A phenylalanine on a helix of Helicobacter shikimate kinase offers an aromatic surface amid the charged side chains of this binding site. The design facing it is a 65-residue helical minibinder. All structures and effects on binding here come from computation, not experiment.

Target sequence: MPNIVLIGFMGSGKSTIARLIAKESQRYFLDTDSLIESAYGKSIREIFTAFGEARFRSQEKELISWLAENVKNAVIATGGGMPIHNDVSRLGKVFYLKIDFGEISKRISLDPHQNTRPLFGNPDKVKELYDLRLKHYENAANHVIECDTKNAEQITKEILSKTSQ

Starting binder: LREEIENTYRSVKENPEIKSTSLGKEFLSLAKEALENDDDDDEENKKRYKILEEYIDALIPMMAQ

Backbone model:
């Protein structure tokens, strides 16, 4: 069975949906940012501040090659920038979890792991990046999943149905 | 901290999408000012470094996106 690859903007629910897909389809869930952090023994912030963005992007590229060669029948949640800078179609069937910015902004402001900083409390700064990313995610995906009117169970069933096609 | 600011400065400067954002522009301006000051005891520059940490915490998630 192919890998199920989830792409989308931060706050789109990739990890939540990946866990449900893994449970319902007897797959293991892999988070690419977590895999990079594990390889370095450092957080994403620490990698960027110690080594810079270019090093982080190089690690994403290496991880994609390794996953494409060695991993099958998994659910892979990608870091939000991975499909922007790389061809993730090598990993498997790509699903874009598309959700309106209003809901993204709300989720980001409520997530203790994403942002409690004053600068991140200004949605205009995140909106600029969201608008830049929309078309890129659509172009990278095999399937676009419209998430705004669906619960996690419905999204999971839709993805699994499209994976078996 | 100074090394982290230098590395982030380079990363933002070399990232056209982030560089073009208001957050990126604000960071580059303040970071340049802070890095050009070599007086370790300057209390105003210590304040700049503290503000720059907040910028870094916001910029890293945006650059990783």
């Amino acid at each position: 069975m192919p890998n199920i690859v989830l792409i989308g903007f931060m706050g789109s629910g990739k990890s939540t949906i990946a866990r449900l897909i893994a449970k319902e389809s007897q797959r293991y869930f892999l988070d690419t940012d977590s895999l990079i952090e594990s390889a370095y023994g450092k957080s994403i912030r620490e990698i960027f501040t110690a080594f810079g963005e270019a090093r982080f992007r190089s690690q994403e590229k290496e991880l994609i090659s390794w996953l494409a060669e060695n991993v099958k029948n998994a659910v892979i949640a990608t870091g939000g920038g991975m499909p922007i800078h790389n061809d993730v179609s090598r990993l498997g069937k790509v699903f874009y979890l598309k959700i309106d910015f209003g809901e993204i902004s709300k989720r980001i402001s409520l997530d203790p792991h994403q942002n409690t900083r004053p600068l991140f409390g200004n949605p205009d700064k995140v909106k600029e990046l969201y608008d830049l990313r929309l078309k890129h995610y659509e172009n990278a995906a095999n399937h676009v999943i419209e998430c705004d009117t669906k619960n996690a169970e419905q999204i999971t069933k839709e993805i699994l149905s499209k994976t078996s096609q | 901290l100074r090394e982290e600011i230098e590395n982030t400065y380079r990363s933002v400067k070399e990232n056209p999408e982030i560089k073009s954002t208001s957050l990126g522009k604000e960071f580059l301006s303040l970071a340049k000012e802070a890095l050009e000051n070599d007086d370790d005891d300057d209390e105003e520059n210590k304040k700049r470094y503290k503000i720059l940490e907040e910028y870094i915490d916001a910029l890293i998630p945006m650059m990783a996106q």

Each mutant carries replacements in the binder and is compared with the incumbent, the best design so far.

What does E4A+I60T+M62A do to the starting design? It is predicted to weaken binding. Glu4 on helix 1 loses the charge that pairs with target Arg45. On helix 4, smaller side chains replace Ile60, which rests on target Ile44, Arg45 and Phe48, and Met62, which meets target Leu129. The mutant has no reliable pose, and any of these changes could be responsible.

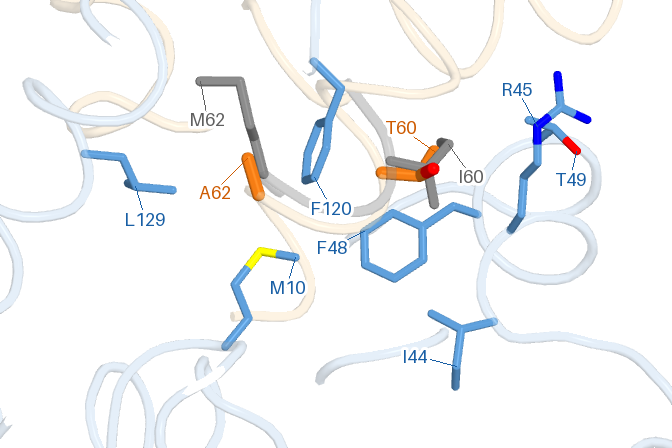
I60T+M62A near target Phe48 and Leu129, with old side chains gray, new ones orange and target residues blue. The close-ups each come from a single predicted structure, whose polar contacts are dashed; the text follows the consensus of the predictions, so the two can differ.

How does S22G+L23S+A64L fare? It scores below the incumbent. Originally, Leu23 on helix 3 touches target Lys125, while Ala64 lies against target Phe48 and hydrogen-bonds to Gly81 through its backbone. Glycine may loosen helix 3, or leucine may crowd position 64, but the mutant's placement is uncertain.

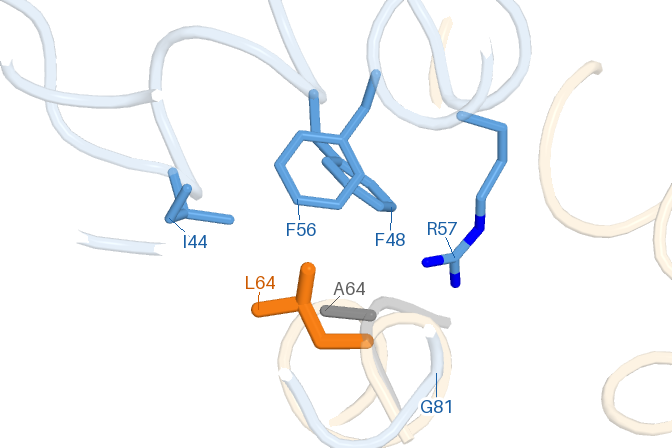
A64L beside target Phe48, Phe56 and Gly81.

What about E3Y+T21K+A58I? This mutant is predicted to bind worse. The incumbent's loop residue Thr21 meets target Glu128, and Ala58 on helix 4 fits against target Leu119 and Phe120. Isoleucine might be too bulky there, though three replacements and no dependable pose leave that open.

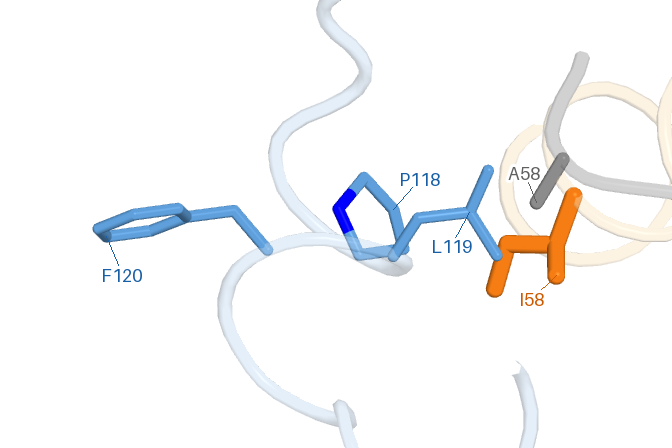
A58I beside target Pro118, Leu119 and Phe120.

What follows from T8I alone? It is predicted to strengthen binding and becomes the incumbent. Thr8 on helix 1 only grazes target Thr49, whereas Ile8 lies against both Thr49 and Phe48. Binder Ser11 also settles against target Glu53. The added nonpolar packing apparently outweighs the loss of Glu4's salt bridge to target Arg45.

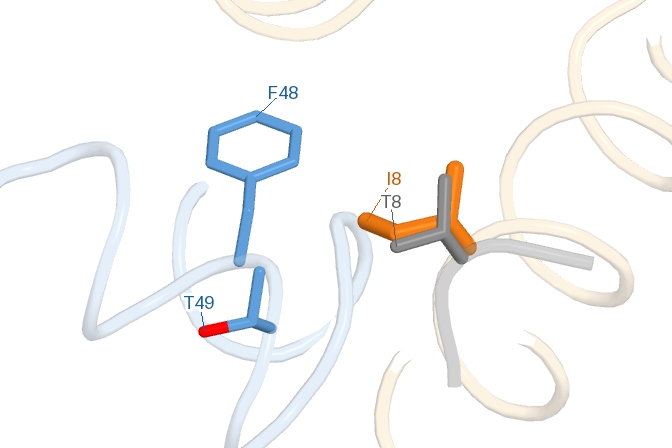
T8I beside target Phe48 and Thr49.

Does the same exchange in a loop, T21I, behave likewise? It is expected to hurt. Both side chains touch target Glu128, so the contacts do not explain the difference.

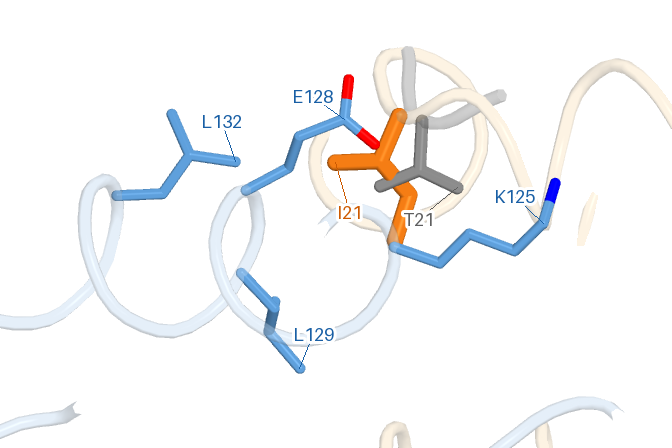
T21I near target Glu128 and Leu132.

Where does E4Q+Y55W+A58E land? It scores about level with the incumbent, which stays. Gln4 still touches target Thr49, but Trp55 on helix 4 loses tyrosine's contact with target Leu119. Glu58 gives up target Phe120, lies against Pro118 and Leu119, hydrogen-bonds to Asn122 and forms a salt bridge with Lys125. Gains and losses may cancel.

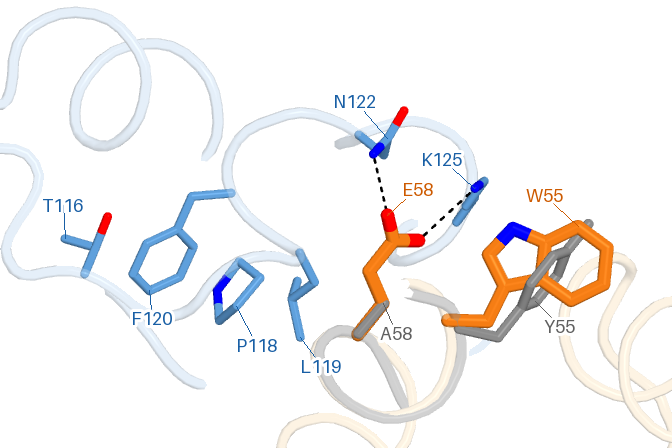
Y55W+A58E near target Leu119, Asn122 and Lys125.

What is the effect of I8M+S22Q+I60S? The mutant is predicted to bind far more weakly. Ile8 and Ile60 both cover target Phe48 in the incumbent, and Ser22's backbone bonds to target Glu128. No trustworthy pose emerges, but small, polar serine seems a poor substitute on that aromatic surface.

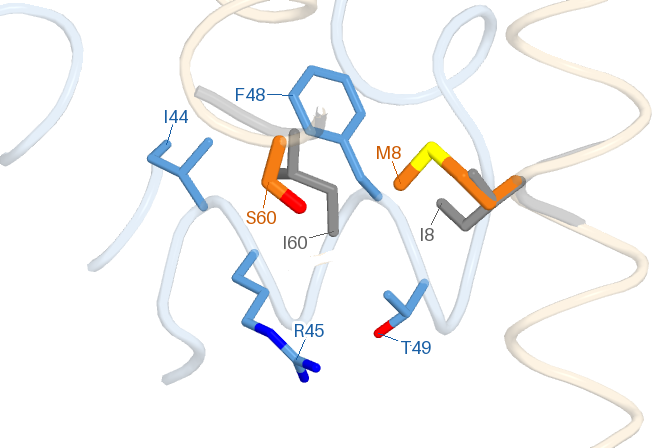
I8M+I60S near target Ile44, Phe48 and Thr49.

How does T21I+E36K+E54K compare? It scores above the incumbent, and all three replacements carry forward. Ile21 still touches target Glu128, Lys36 on helix 3 makes no lasting contact, and Lys54 on helix 4 only brushes target Leu119. Elsewhere, Met62 gains a backbone hydrogen bond to target Arg133, and Ala64 gains one to target Gly80 along with packing against Phe56. Gln65 loses hydrogen bonds to target Met10 and Arg133, and Glu17 leaves target Leu132. Since T21I alone scores lower, the charge reversals probably contribute, perhaps indirectly.

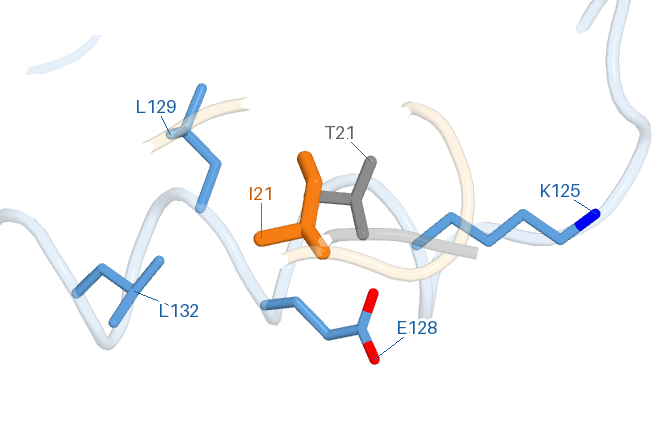
T21I near target Lys125, Glu128 and Leu129.

What does A58E do by itself? It is expected to hurt greatly. Ala58 now only skims target Phe120, and the mutant cannot be placed with confidence. The contacts do not explain why glutamate is tolerated in the earlier combination but not here.

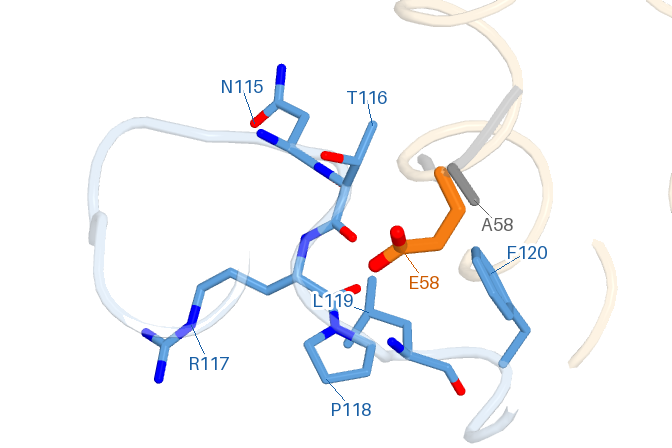
A58E laid onto the earlier design's pose, near target Pro118, Leu119 and Phe120.

And E3Q+S11K+I60S? It scores far below the incumbent. Glu3 hardly reaches the target, but Ser11 on helix 1 hydrogen-bonds to the backbone of target Glu53, a close fit that long lysine may spoil. Ile60's nonpolar bulk is also removed again. Without a firm pose, either explanation is tentative.

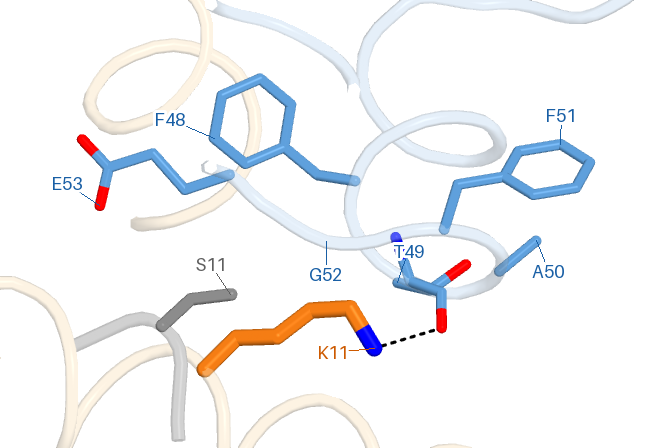
S11K near target Gly52 and Glu53.

What happens with the reversal I8T? Binding is predicted to weaken sharply. Threonine is smaller and more polar than the isoleucine covering target Phe48 and Thr49, and the pose becomes uncertain. This isolated replacement suggests that the incumbent depends on that packing.

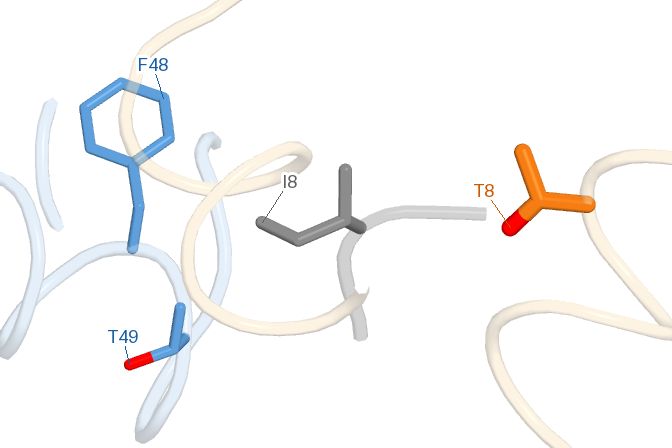
I8T laid onto the earlier design's pose, beside target Phe48 and Thr49.

How does E4R+N7H+D57Y turn out? It is predicted to bind much worse. Asn7 on helix 1 normally hydrogen-bonds to the backbone of target Thr49 and Ala50, and Asp57 on helix 4 pairs with target Arg45. Removing that acid while adding a positive charge at position 4 may be unfavorable, although no reliable arrangement confirms it.

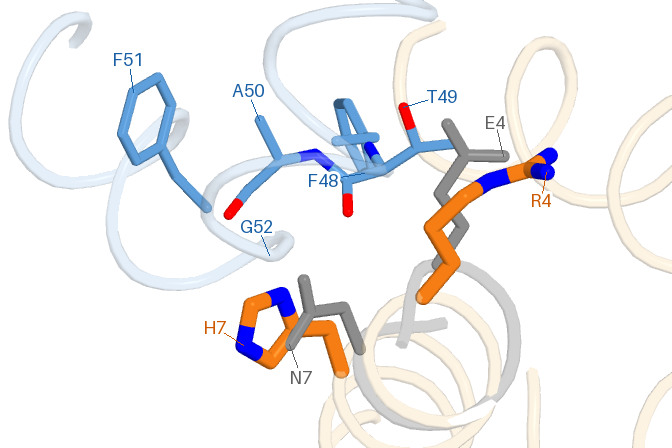
E4R+N7H near target Thr49 and Ala50.

Does M63L make a difference? It scores far below the incumbent. Met63 on helix 4 rests on target Phe48, and its backbone bonds to target Arg57. The mutant's pose is unresolved, but branched leucine may be unable to follow methionine's longer, flexible shape.

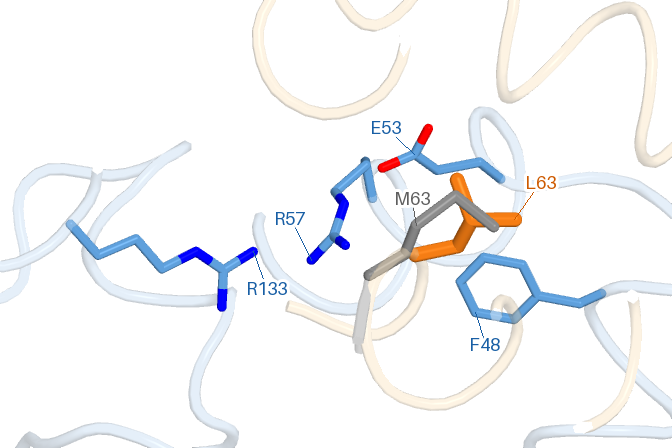
M63L laid onto the earlier design's pose, near target Phe48, Glu53 and Arg57.

What comes of I8D+S20D+E26R? It is expected to hurt severely. Asp8 would bring charge to target Phe48, and Arg26 on helix 3 would turn a salt bridge with target Lys125 into repulsion. Ser20 on helix 2 has little contact to lose. These are inferences, since the mutant finds no clear placement.

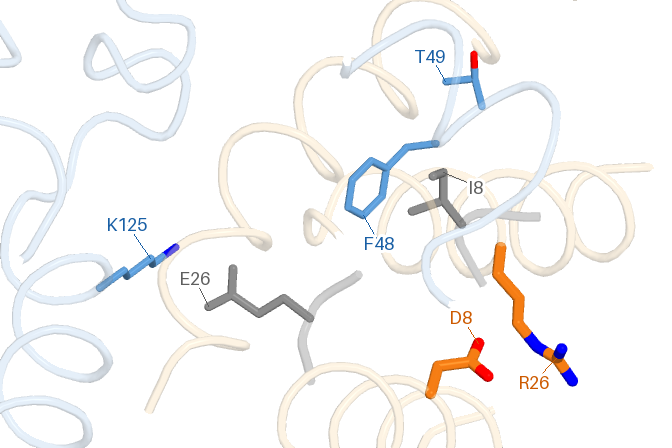
I8D+E26R laid onto the earlier design's pose, near target Phe48, Thr49 and Lys125.

Where does N7E+D57T+I60Y stand? It is predicted to bind much more weakly. It removes the Asn7 amide that bonds to the target backbone and the Asp57 charge facing target Arg45, and puts a large ring where Ile60 meets target Phe48. The pose is doubtful, and the effects cannot be separated.

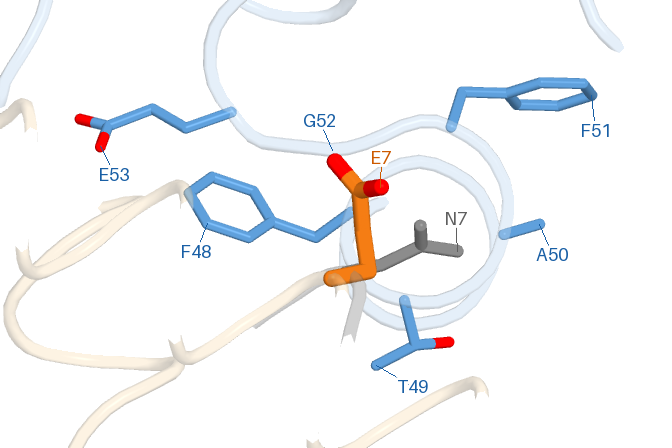
N7E near target Thr49 and Ala50.

What does E4Q+K32E+A58E do? It is predicted to bind more tightly and becomes the incumbent. Gln4 keeps target Thr49, Glu32 on helix 3 has no stable target contact, and Glu58 lies against target Pro118 and Leu119. Because A58E alone scores far lower in the same background, one or both companions appear to accommodate it. The contacts do not show how.

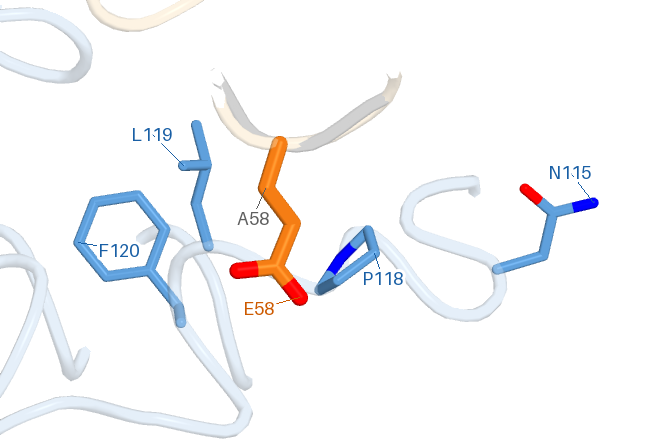
A58E beside target Pro118, Leu119 and Phe120.

How does E17M+D57N+E58R fare? It is predicted to weaken binding greatly. Glu17 on helix 2 and Asp57 form salt bridges with target Arg133 and Arg45, respectively, which neutral replacements cannot keep. Position 58 also reverses charge. Poorer charge matching is plausible, though the mutant lacks a credible pose.

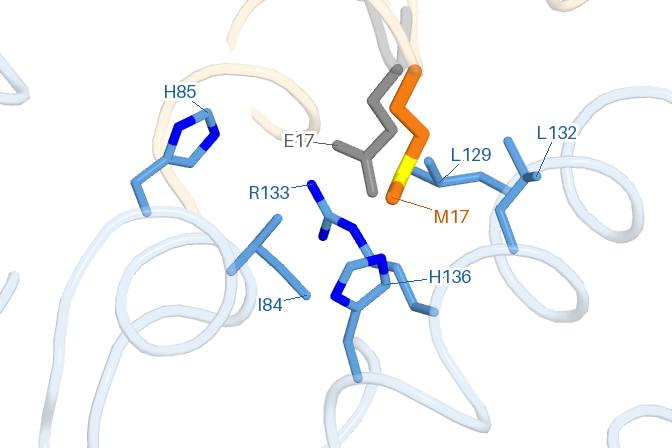
E17M laid onto the earlier design's pose, near target Leu129 and Arg133.

The best design overall is E4Q+T8I+T21I+K32E+E36K+E54K+A58E, which scores far above the start and has a confidently modelled interface.

Final binder: LREQIENIYRSVKENPEIKSISLGKEFLSLAEEALKNDDDDDEENKKRYKILEKYIDELIPMMAQ

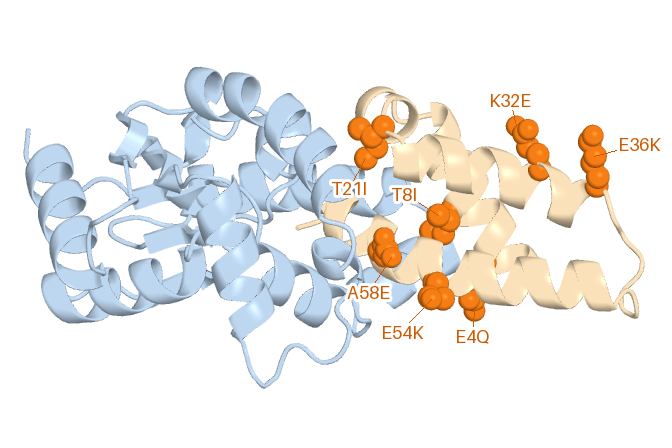
The whole final complex, with the target pale blue, the binder pale orange and side chains that differ from the start as orange spheres.

The predictions favor a binder that surrounds target Phe48 with fitted nonpolar side chains: Ile8, Ile60, Met63 and small Ala64. Single replacements support Ile8 and Met63 most directly. They also favor keeping short, polar Asn7 and Ser11 for hydrogen bonds to the target backbone, and acidic Glu17, Glu26 and Asp57 opposite target Arg133, Lys125 and Arg45, although that evidence comes from combined replacements.

They argue against polar residues at binder positions 8 and 60, leucine at 63, and removing or reversing those paired charges. Ile21 and Glu58 are favored only alongside their accompanying replacements, so neither should be expected to help alone.